# Editing a minibinder against a Hypocreales NAD(P)-binding domain protein

The target, from an NAD(P)-binding domain-containing protein of Hypocreales: MHIFISGATGRNGRIALDNALSRNHTVTVLTRNPSSLPSNPNLTIIQGSPSSQQDVQTALSTPSPPSSILITLNQRRTSDNPFAPLSPDSPPDLLASTTRVLLAAIAATPFAHPPKIVLNSIFGARESWKNLSWAFRAVLDHSTMKYAVKDHNNTDVLIRESGVPFVLARAPRLTDGPAAKVKVWPENGQGCGWNVTMSRESLGAWLITAAESNEWDGKSPVLTN

The starting minibinder, 63 residues long: MSAERRRLLEELYEAAIELAFLQEELTPEEREEVSRIIRREDKNLRRVVERLQRILRRVRRRR

Backbone model:
Amino acid sequence: MHIFISGATGRNGRIALDNALSRNHTVTVLTRNPSSLPSNPNLTIIQGSPSSQQDVQTALSTPSPPSSILITLNQRRTSDNPFAPLSPDSPPDLLASTTRVLLAAIAATPFAHPPKIVLNSIFGARESWKNLSWAFRAVLDHSTMKYAVKDHNNTDVLIRESGVPFVLARAPRLTDGPAAKVKVWPENGQGCGWNVTMSRESLGAWLITAAESNEWDGKSPVLTN
Amino acid sequence: MSAERRRLLEELYEAAIELAFLQEELTPEEREEVSRIIRREDKNLRRVVERLQRILRRVRRRR
């Protein structure tokens, strides 16, 4: 299949890109930094910004319209510390604002069939907030990460209300271990337990599986290893 | 927010993350103890952090 990935230079996005290429998919990426990506005959690299509707439309048309669109953009902080400030080039509404641009670009692109959006969401978004432990909620509410939670909540609503097919992958805290089995839980995370993680390798692979399958279309599962 | 409260929230996050990372090394009793501490709101943030850090030290010593 043909896949567009926004955010492919990030840690999660790069793993998703590598998974897509290893499964013989063709991929278009949009990035401000093309030199960070490998050369591959199945990979088309468009230099540009996810905030530019024209750049996104170019990516959605080159070489052809995708059947699936992966969003792996996320806010960046200056470090992994939850209280570190947002990076200068990472506004607090990065995901929602670029999603508005993406939706406008989709509407302006002739698709034979509606593309599916697969979002790297978070456990704690919308319905899944209440099943986060109190300790994690306290940190999120009082740290820089509150902007990420708000941005993901707004993006969730934008995609649901757009009429575009979707899967919202609500990932927990990520680790750097090898790919392992992925468990899929209800959208609110009920039953998954307090101590949930998944590896970035597991998530990247699962995002591509969600693009390939219709099993989770219209759903927002919480994922864990 | 005071500097002390921010520091306690950072310590809470770090302890909770490390206990989650070490979860296979926790006993069932320790897993239940951590679950009880982090699910129930406790306005004494220092006490919460100290409880989690005590469990974490115990786990580290067994490694």

The site centres on a helical stretch of the target bearing W134, A135, F136, A138, V139 and H142. Nearby loops supply P82, F83, S133, R173, W194 and N195. The binder's first helix runs from F83 across this largely nonpolar surface to N195, its second meets W194 and the backbone of W134 and A135, and the following loop and third helix rest against W134. Throughout, residues numbered up to 63 are the binder's, and higher numbers are the target's.

Every structure and every change in binding described here is computed rather than measured. Each design is made from, and compared with, the best so far, called the incumbent.

## The first helix and the target's F83 loop

True or false: R5Q, L9K and L26R together strengthen binding. False; predicted binding is far weaker. In the incumbent, L9 lies against the target's F83, A138 and H142, while R5 only grazes H142 and L26 only grazes W194. The variant has no reliable placement on the target. A charge in the nonpolar seat of L9 is a plausible cause, though the edits cannot be separated.

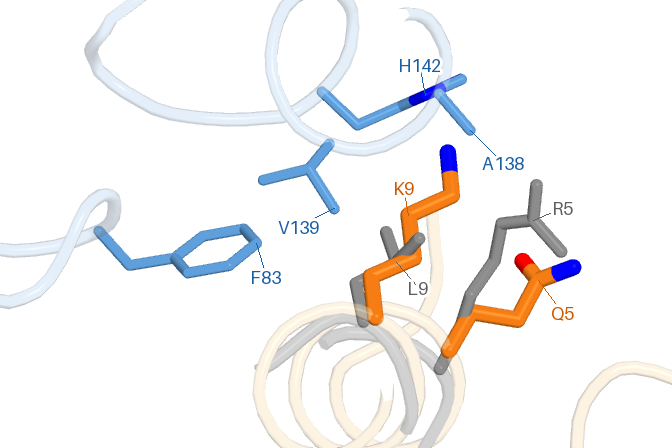
L9K and R5Q, laid onto the incumbent's pose near target F83, A138, V139 and H142, with old side chains gray, new ones orange and target residues blue. In every panel, a dashed line is a polar contact in that particular model; the text goes by what most predictions agree on, which may be fewer bonds.

If you were choosing a design to order, would L9N alone bind better or worse than the incumbent? Worse; computed binding drops, and the bound arrangement is again uncertain. Asparagine is close to leucine in size, but its polar amide is probably a poor partner for the F83 ring and the A138 methyl group.

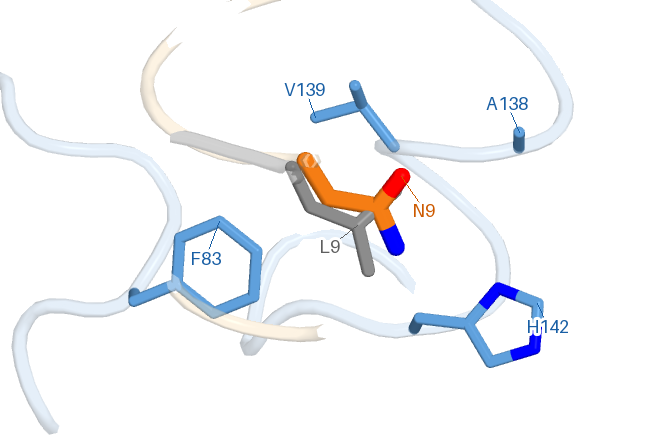
L9N, overlaid on the incumbent's pose beside target F83, A138, V139 and H142.

Does Y13R represent an improvement? No, it is a large predicted regression. Y13, a helical turn beyond L9, rests on the target's P82 and V139, and the arginine variant yields no trustworthy complex. Those nonpolar side chains likely suit a broad ring better than a flexible chain with a charged tip.

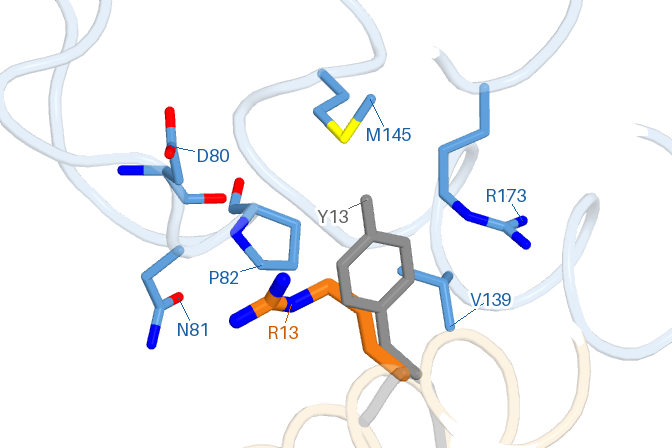
Y13R, superimposed on the incumbent's pose among target residues including P82, V139 and R173.

## Around the target's W134 and W194

Might E41S be expected to bind more poorly? Yes, poorer binding is expected. E41, in the loop after the second helix, leans on the target's W134, whereas the serine variant cannot be placed with confidence. Serine may offer too little hydrocarbon to cover the indole ring. The starting design remains the incumbent.

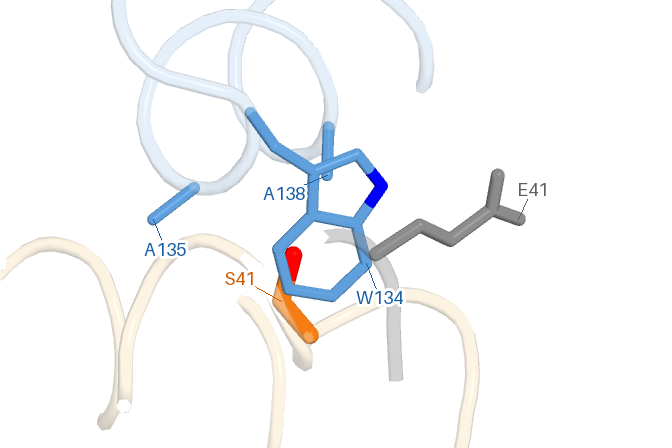
E41S, laid onto the incumbent's pose near target W134, A135 and A138.

Are L9Y, I38V and E41P together predicted to strengthen or weaken binding? To strengthen it greatly, and all three are carried forward. Y9 keeps leucine's contacts with F83, A138 and H142 and adds a hydrogen bond to H142. V38, in the second helix, preserves the packing on S133, A135 and W194 and the backbone hydrogen bonds to W134 and A135. P41 still meets W134, while S35 leaves W194. The new hydrogen bond and a loop stiffened by proline could both help, but no single edit can claim the gain.

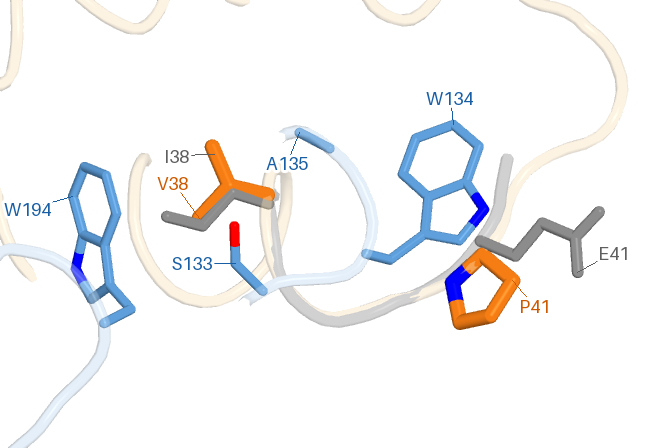
I38V and E41P with target S133, W134, A135 and W194.

True or false: adding F21D and R39V strengthens binding. True, modelled binding improves, and this design becomes the incumbent. On the first helix, F21 hardly reaches the target's R173, but D21 forms a salt bridge with it. V39 lies on W194 as the arginine did, and V38 loses touch with S133. Pairing opposite charges is an appealing explanation, although the valine may contribute too.

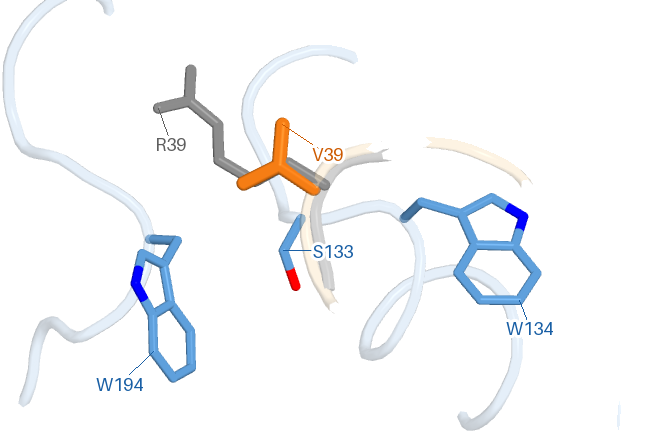
R39V beside target S133, W134 and W194.

Would D42M be a better or worse binder to order? Neither; predicted binding is about the same, so the incumbent stays. The loop residue D42 only brushes W134, and methionine finds no lasting partner on the target. L12 picks up a contact with W134, to no evident benefit.

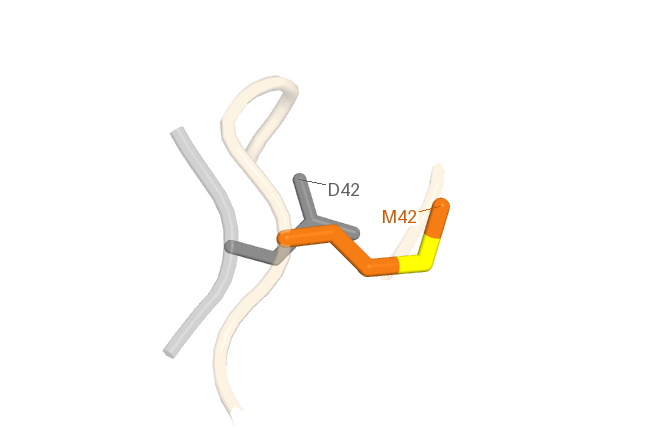
D42M, with no target residue close enough to be drawn.

Is the combination of R6V, L12A and V38L an improvement? No, it is a severe computed regression. In the incumbent, R6 lies against F83 and hydrogen-bonds to its backbone, L12 covers A135 and V139, and V38 sits where the two backbones meet. The variant has no dependable bound structure. Valine cannot make arginine's side-chain hydrogen bond, alanine covers less surface, and leucine changes the shape at position 38, so any of them could be responsible.

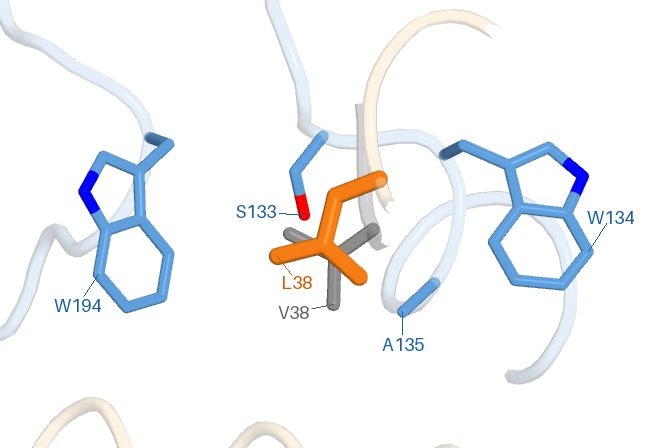
V38L with target S133, W134, A135 and W194.

Might A16Y be expected to bind more poorly? No; it is predicted to bind better, and it joins the incumbent. A16, on the first helix, has no persistent target contact in the design being edited. Tyrosine reaches A135, F136 and W194, and hydrogen-bonds to S133 and the backbone of W194. This lone edit appears to fill unused space, with a ring for the nonpolar walls and a hydroxyl for the polar groups among them. Q23 also settles against W194.

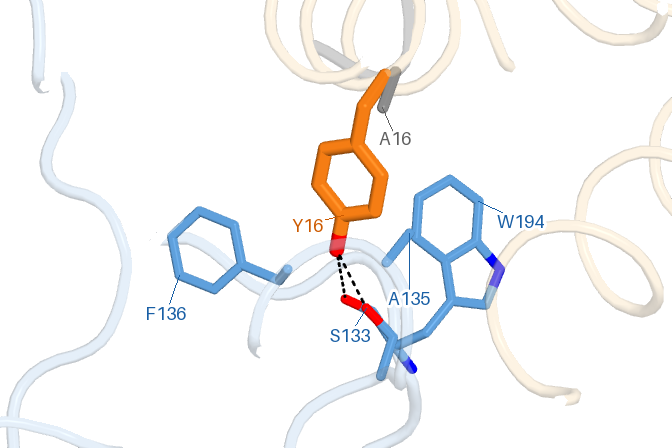
A16Y among target S133, A135, F136 and W194.

## The first helix along the target's helical stretch

Are E10D, Y16F and V38L predicted to strengthen or weaken binding? To weaken it sharply. F16 still touches F136 and W194 but gives up A135 and the tyrosine's hydrogen bonds. D10 stays on F83 and adds a hydrogen bond to N81, and L38 keeps valine's contacts. A20, Q23 and V39 all come away from W194, with Q23 turning to N195. The missing hydroxyl is a natural suspect, but V38L has now appeared in two much poorer designs, and E10D is not cleared either.

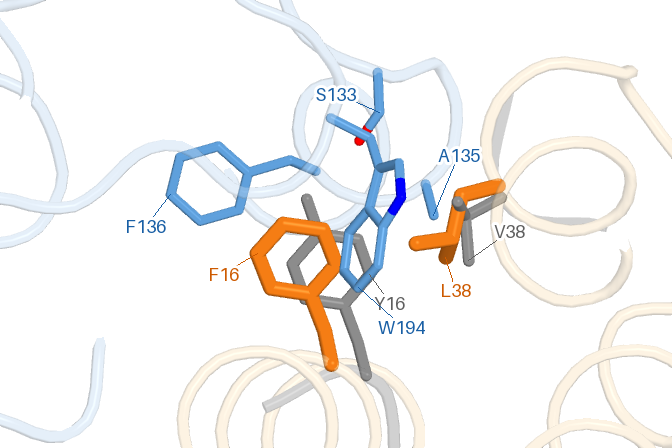
V38L and Y16F with target S133, A135, F136 and W194.

True or false: L12G with A20V strengthens binding. False; computed binding falls a long way. Glycine abandons leucine's contacts with A135 and V139, and generally makes a helix less stable. V20 touches W194 and N195 but lacks the backbone hydrogen bond that A20 makes to N195. V38 also loses its packing and backbone hydrogen bond with A135, which suggests a disturbance spreading to the second helix.

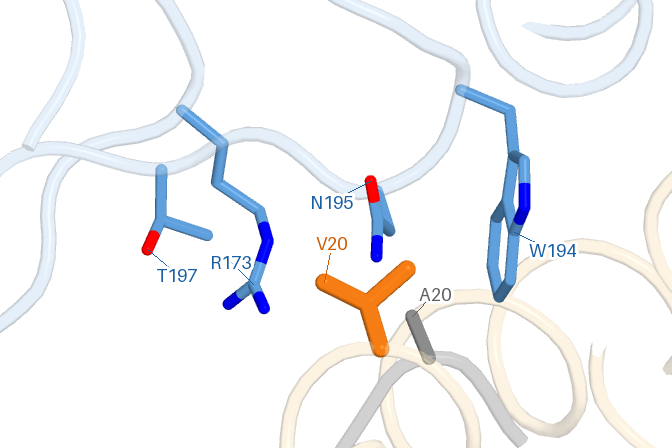
A20V near target R173, W194, N195 and T197.

If you ordered Y9W with D42E, should you expect better or worse binding? Much worse, by the prediction. W9 meets F83, A138 and H142 as tyrosine does, but without the hydrogen bond to H142, and E42 loses aspartate's faint touch on W134. I17 gains F136 and V39 gains W134, yet L12 lifts off A135 and V139, and Y16 loses its bond to the W194 backbone. The bulkier ring may be levering the first helix out of position.

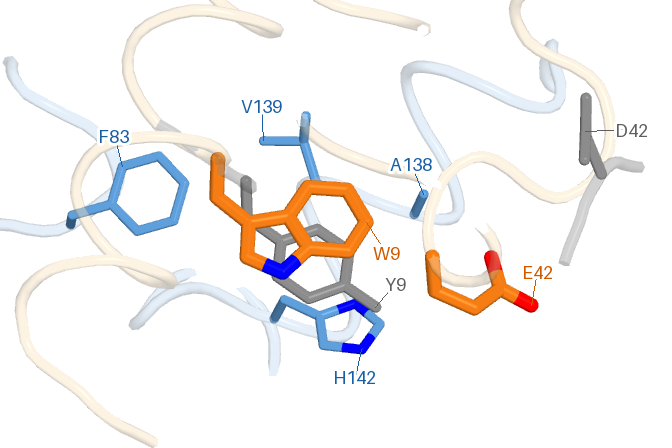
The Y9W and D42E design at target F83, A138, V139 and H142.

Do Y13F, Q23I and V48L add up to an improvement? No, modelled binding declines. F13 retains P82 and V139 and adds F83, I23 stays on W194, and L48, in the third helix, stays on W134. Elsewhere, V38 regains S133 and V39 slips off W194. These small shifts do not clearly explain the loss.

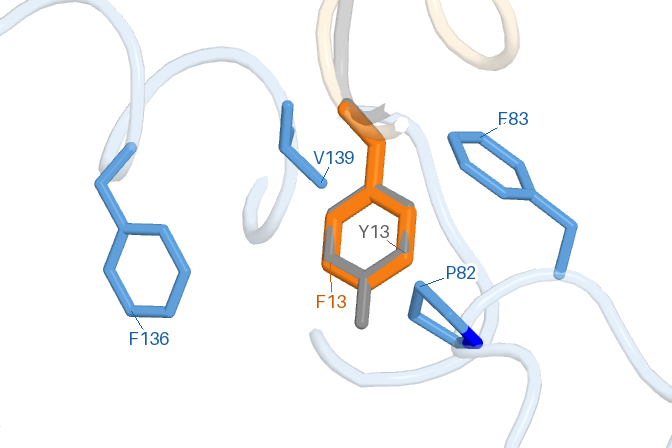
Y13F beside target P82, F83, F136 and V139.

## The flanking loops and the centre of the site

Might Q23Y, V38I and D42V be expected to bind more poorly? Yes, weaker binding is expected. Y23 extends from W194 to N195, I38 adds S133 to valine's contacts, and V42 remains at the fringe of W134. Y13 gains F136 and L26 gains W194, but A20 and V39 part from W194, and A20 loses its hydrogen bond to N195. The larger side chains may displace neighbours that already fit this target loop.

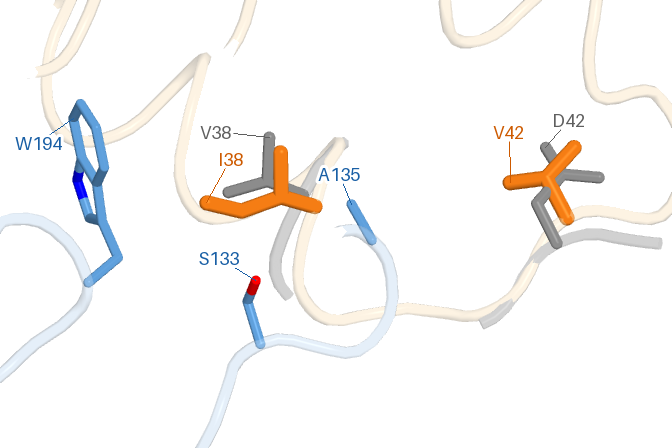
The V38I and D42V edits, with target S133, A135 and W194.

Are V39I and R40K predicted to strengthen or weaken binding? Neither; predicted binding holds about level, and the edits are not kept. V39 rests on W194, whereas isoleucine only skims it and W134. Loop position 40 stays positively charged and hardly meets W134 with either side chain. This edge seems tolerant of conservative swaps.

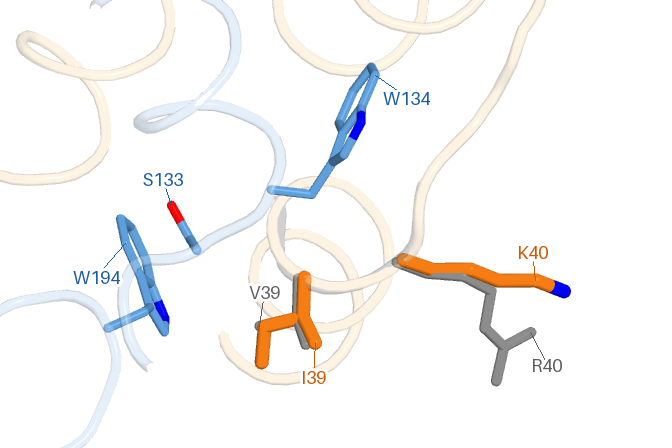
V39I and R40K near target S133, W134 and W194.

True or false: E10L with Y13L strengthens binding. False; the model has it far weaker. L10 adds P82 to glutamate's contact with F83, and L13 adds F136 to tyrosine's P82 and V139. M1 and R6 also meet F83. However, L12 trades V139 for W134, A20 loses its bond to N195, and Q23 leaves W194. The first helix may be sitting differently, and extra nonpolar contacts evidently do not guarantee a better fit.

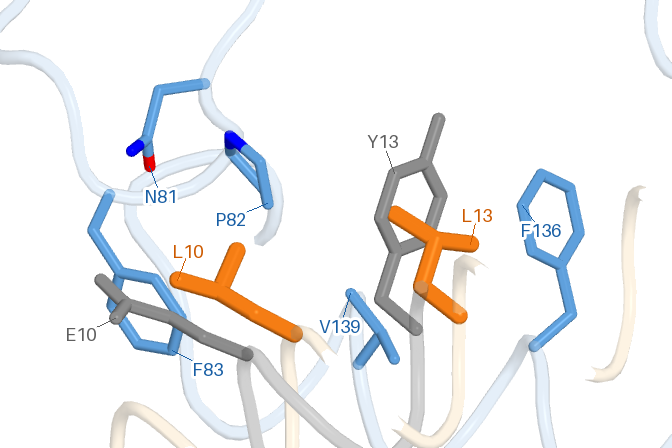
Y13L and E10L with target N81, P82, F83, F136 and V139.

Would D42E alone be a better or worse choice to order? Neither; computed binding is essentially unchanged, and the incumbent stands. Both acidic side chains make only glancing contact with W134. Because this edit is neutral on the same incumbent, Y9W becomes the likely cause of the large drop when the two are combined.

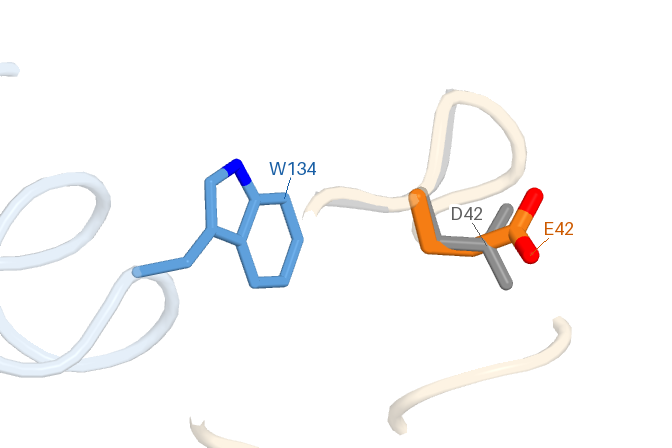
D42E beside target W134.

Does the design with L12H, Q23R and V34M represent an improvement? No, a large regression is predicted. In the incumbent, L12 covers A135 and V139, while Q23 and the second helix's V34 lie against W194. No convincing complex emerges for the variant. A polar histidine probably suits the nonpolar centre poorly, though the longer side chains beside W194 may also interfere.

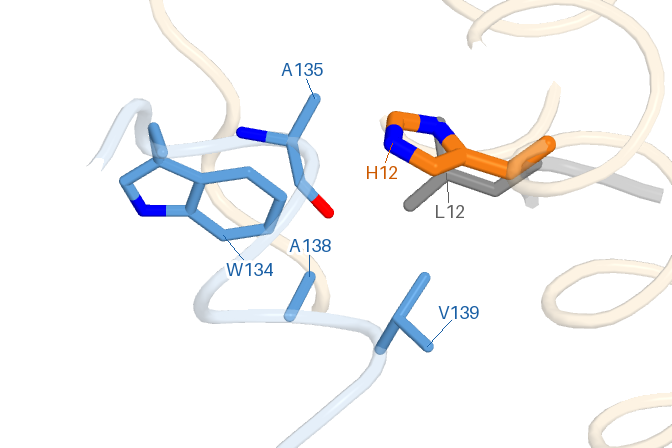
L12H among target W134, A135, A138 and V139.

## What this target wants from a binder

The best design overall is the incumbent formed by adding A16Y. It carries L9Y, A16Y, F21D, I38V, R39V and E41P, has a confidently modelled interface, and is predicted to bind far better than the start.

Its sequence: MSAERRRLYEELYEAYIELADLQEELTPEEREEVSRIVVRPDKNLRRVVERLQRILRRVRRRR

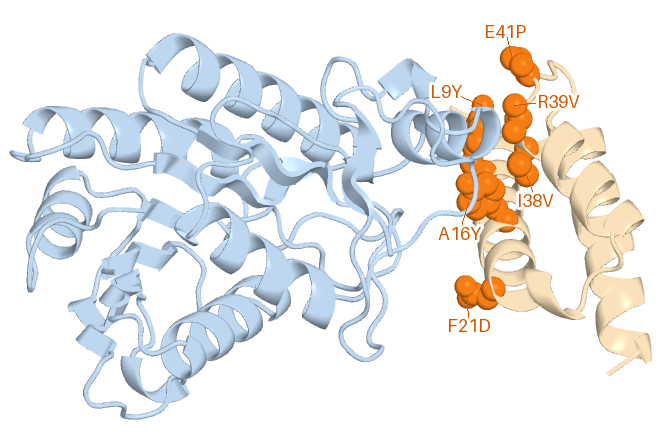
The whole final complex, with the target pale blue, the binder pale orange and the side chains that differ from the start as orange spheres.

The predictions favor a first helix that presents Y9, L12, Y13 and Y16 to the target's nonpolar surface. The clearest gain comes from tyrosine at 16, which packs among A135, F136 and W194 while hydrogen-bonding to S133 and the W194 backbone. Tyrosine at 9 offers a similar mix at F83 and H142, although it arrives with other edits. Position 13 appears to suit tyrosine over P82 and V139, and position 12 leucine over A135 and V139, with the caveat that L12 is never changed alone.

Around that core, the favored design places an aspartate at 21 opposite the target's R173 and keeps compact nonpolar side chains at 20, 34, 38 and 39 against W194. The backbone at 38 hydrogen-bonds to W134 and A135, while P41 and V48 cover the W134 side chain. Positions 40 and 42 seem to matter little for the swaps tried.

The predictions argue against asparagine at 9, arginine at 13 and serine at 41, and probably against tryptophan at 9. Combined edits also cast doubt on lysine at 9, small or polar residues at 12, leucine at 38 and removing the hydroxyl at 16. On the whole, they favor nonpolar side chains sized to their space, with polar groups placed where the target offers a partner.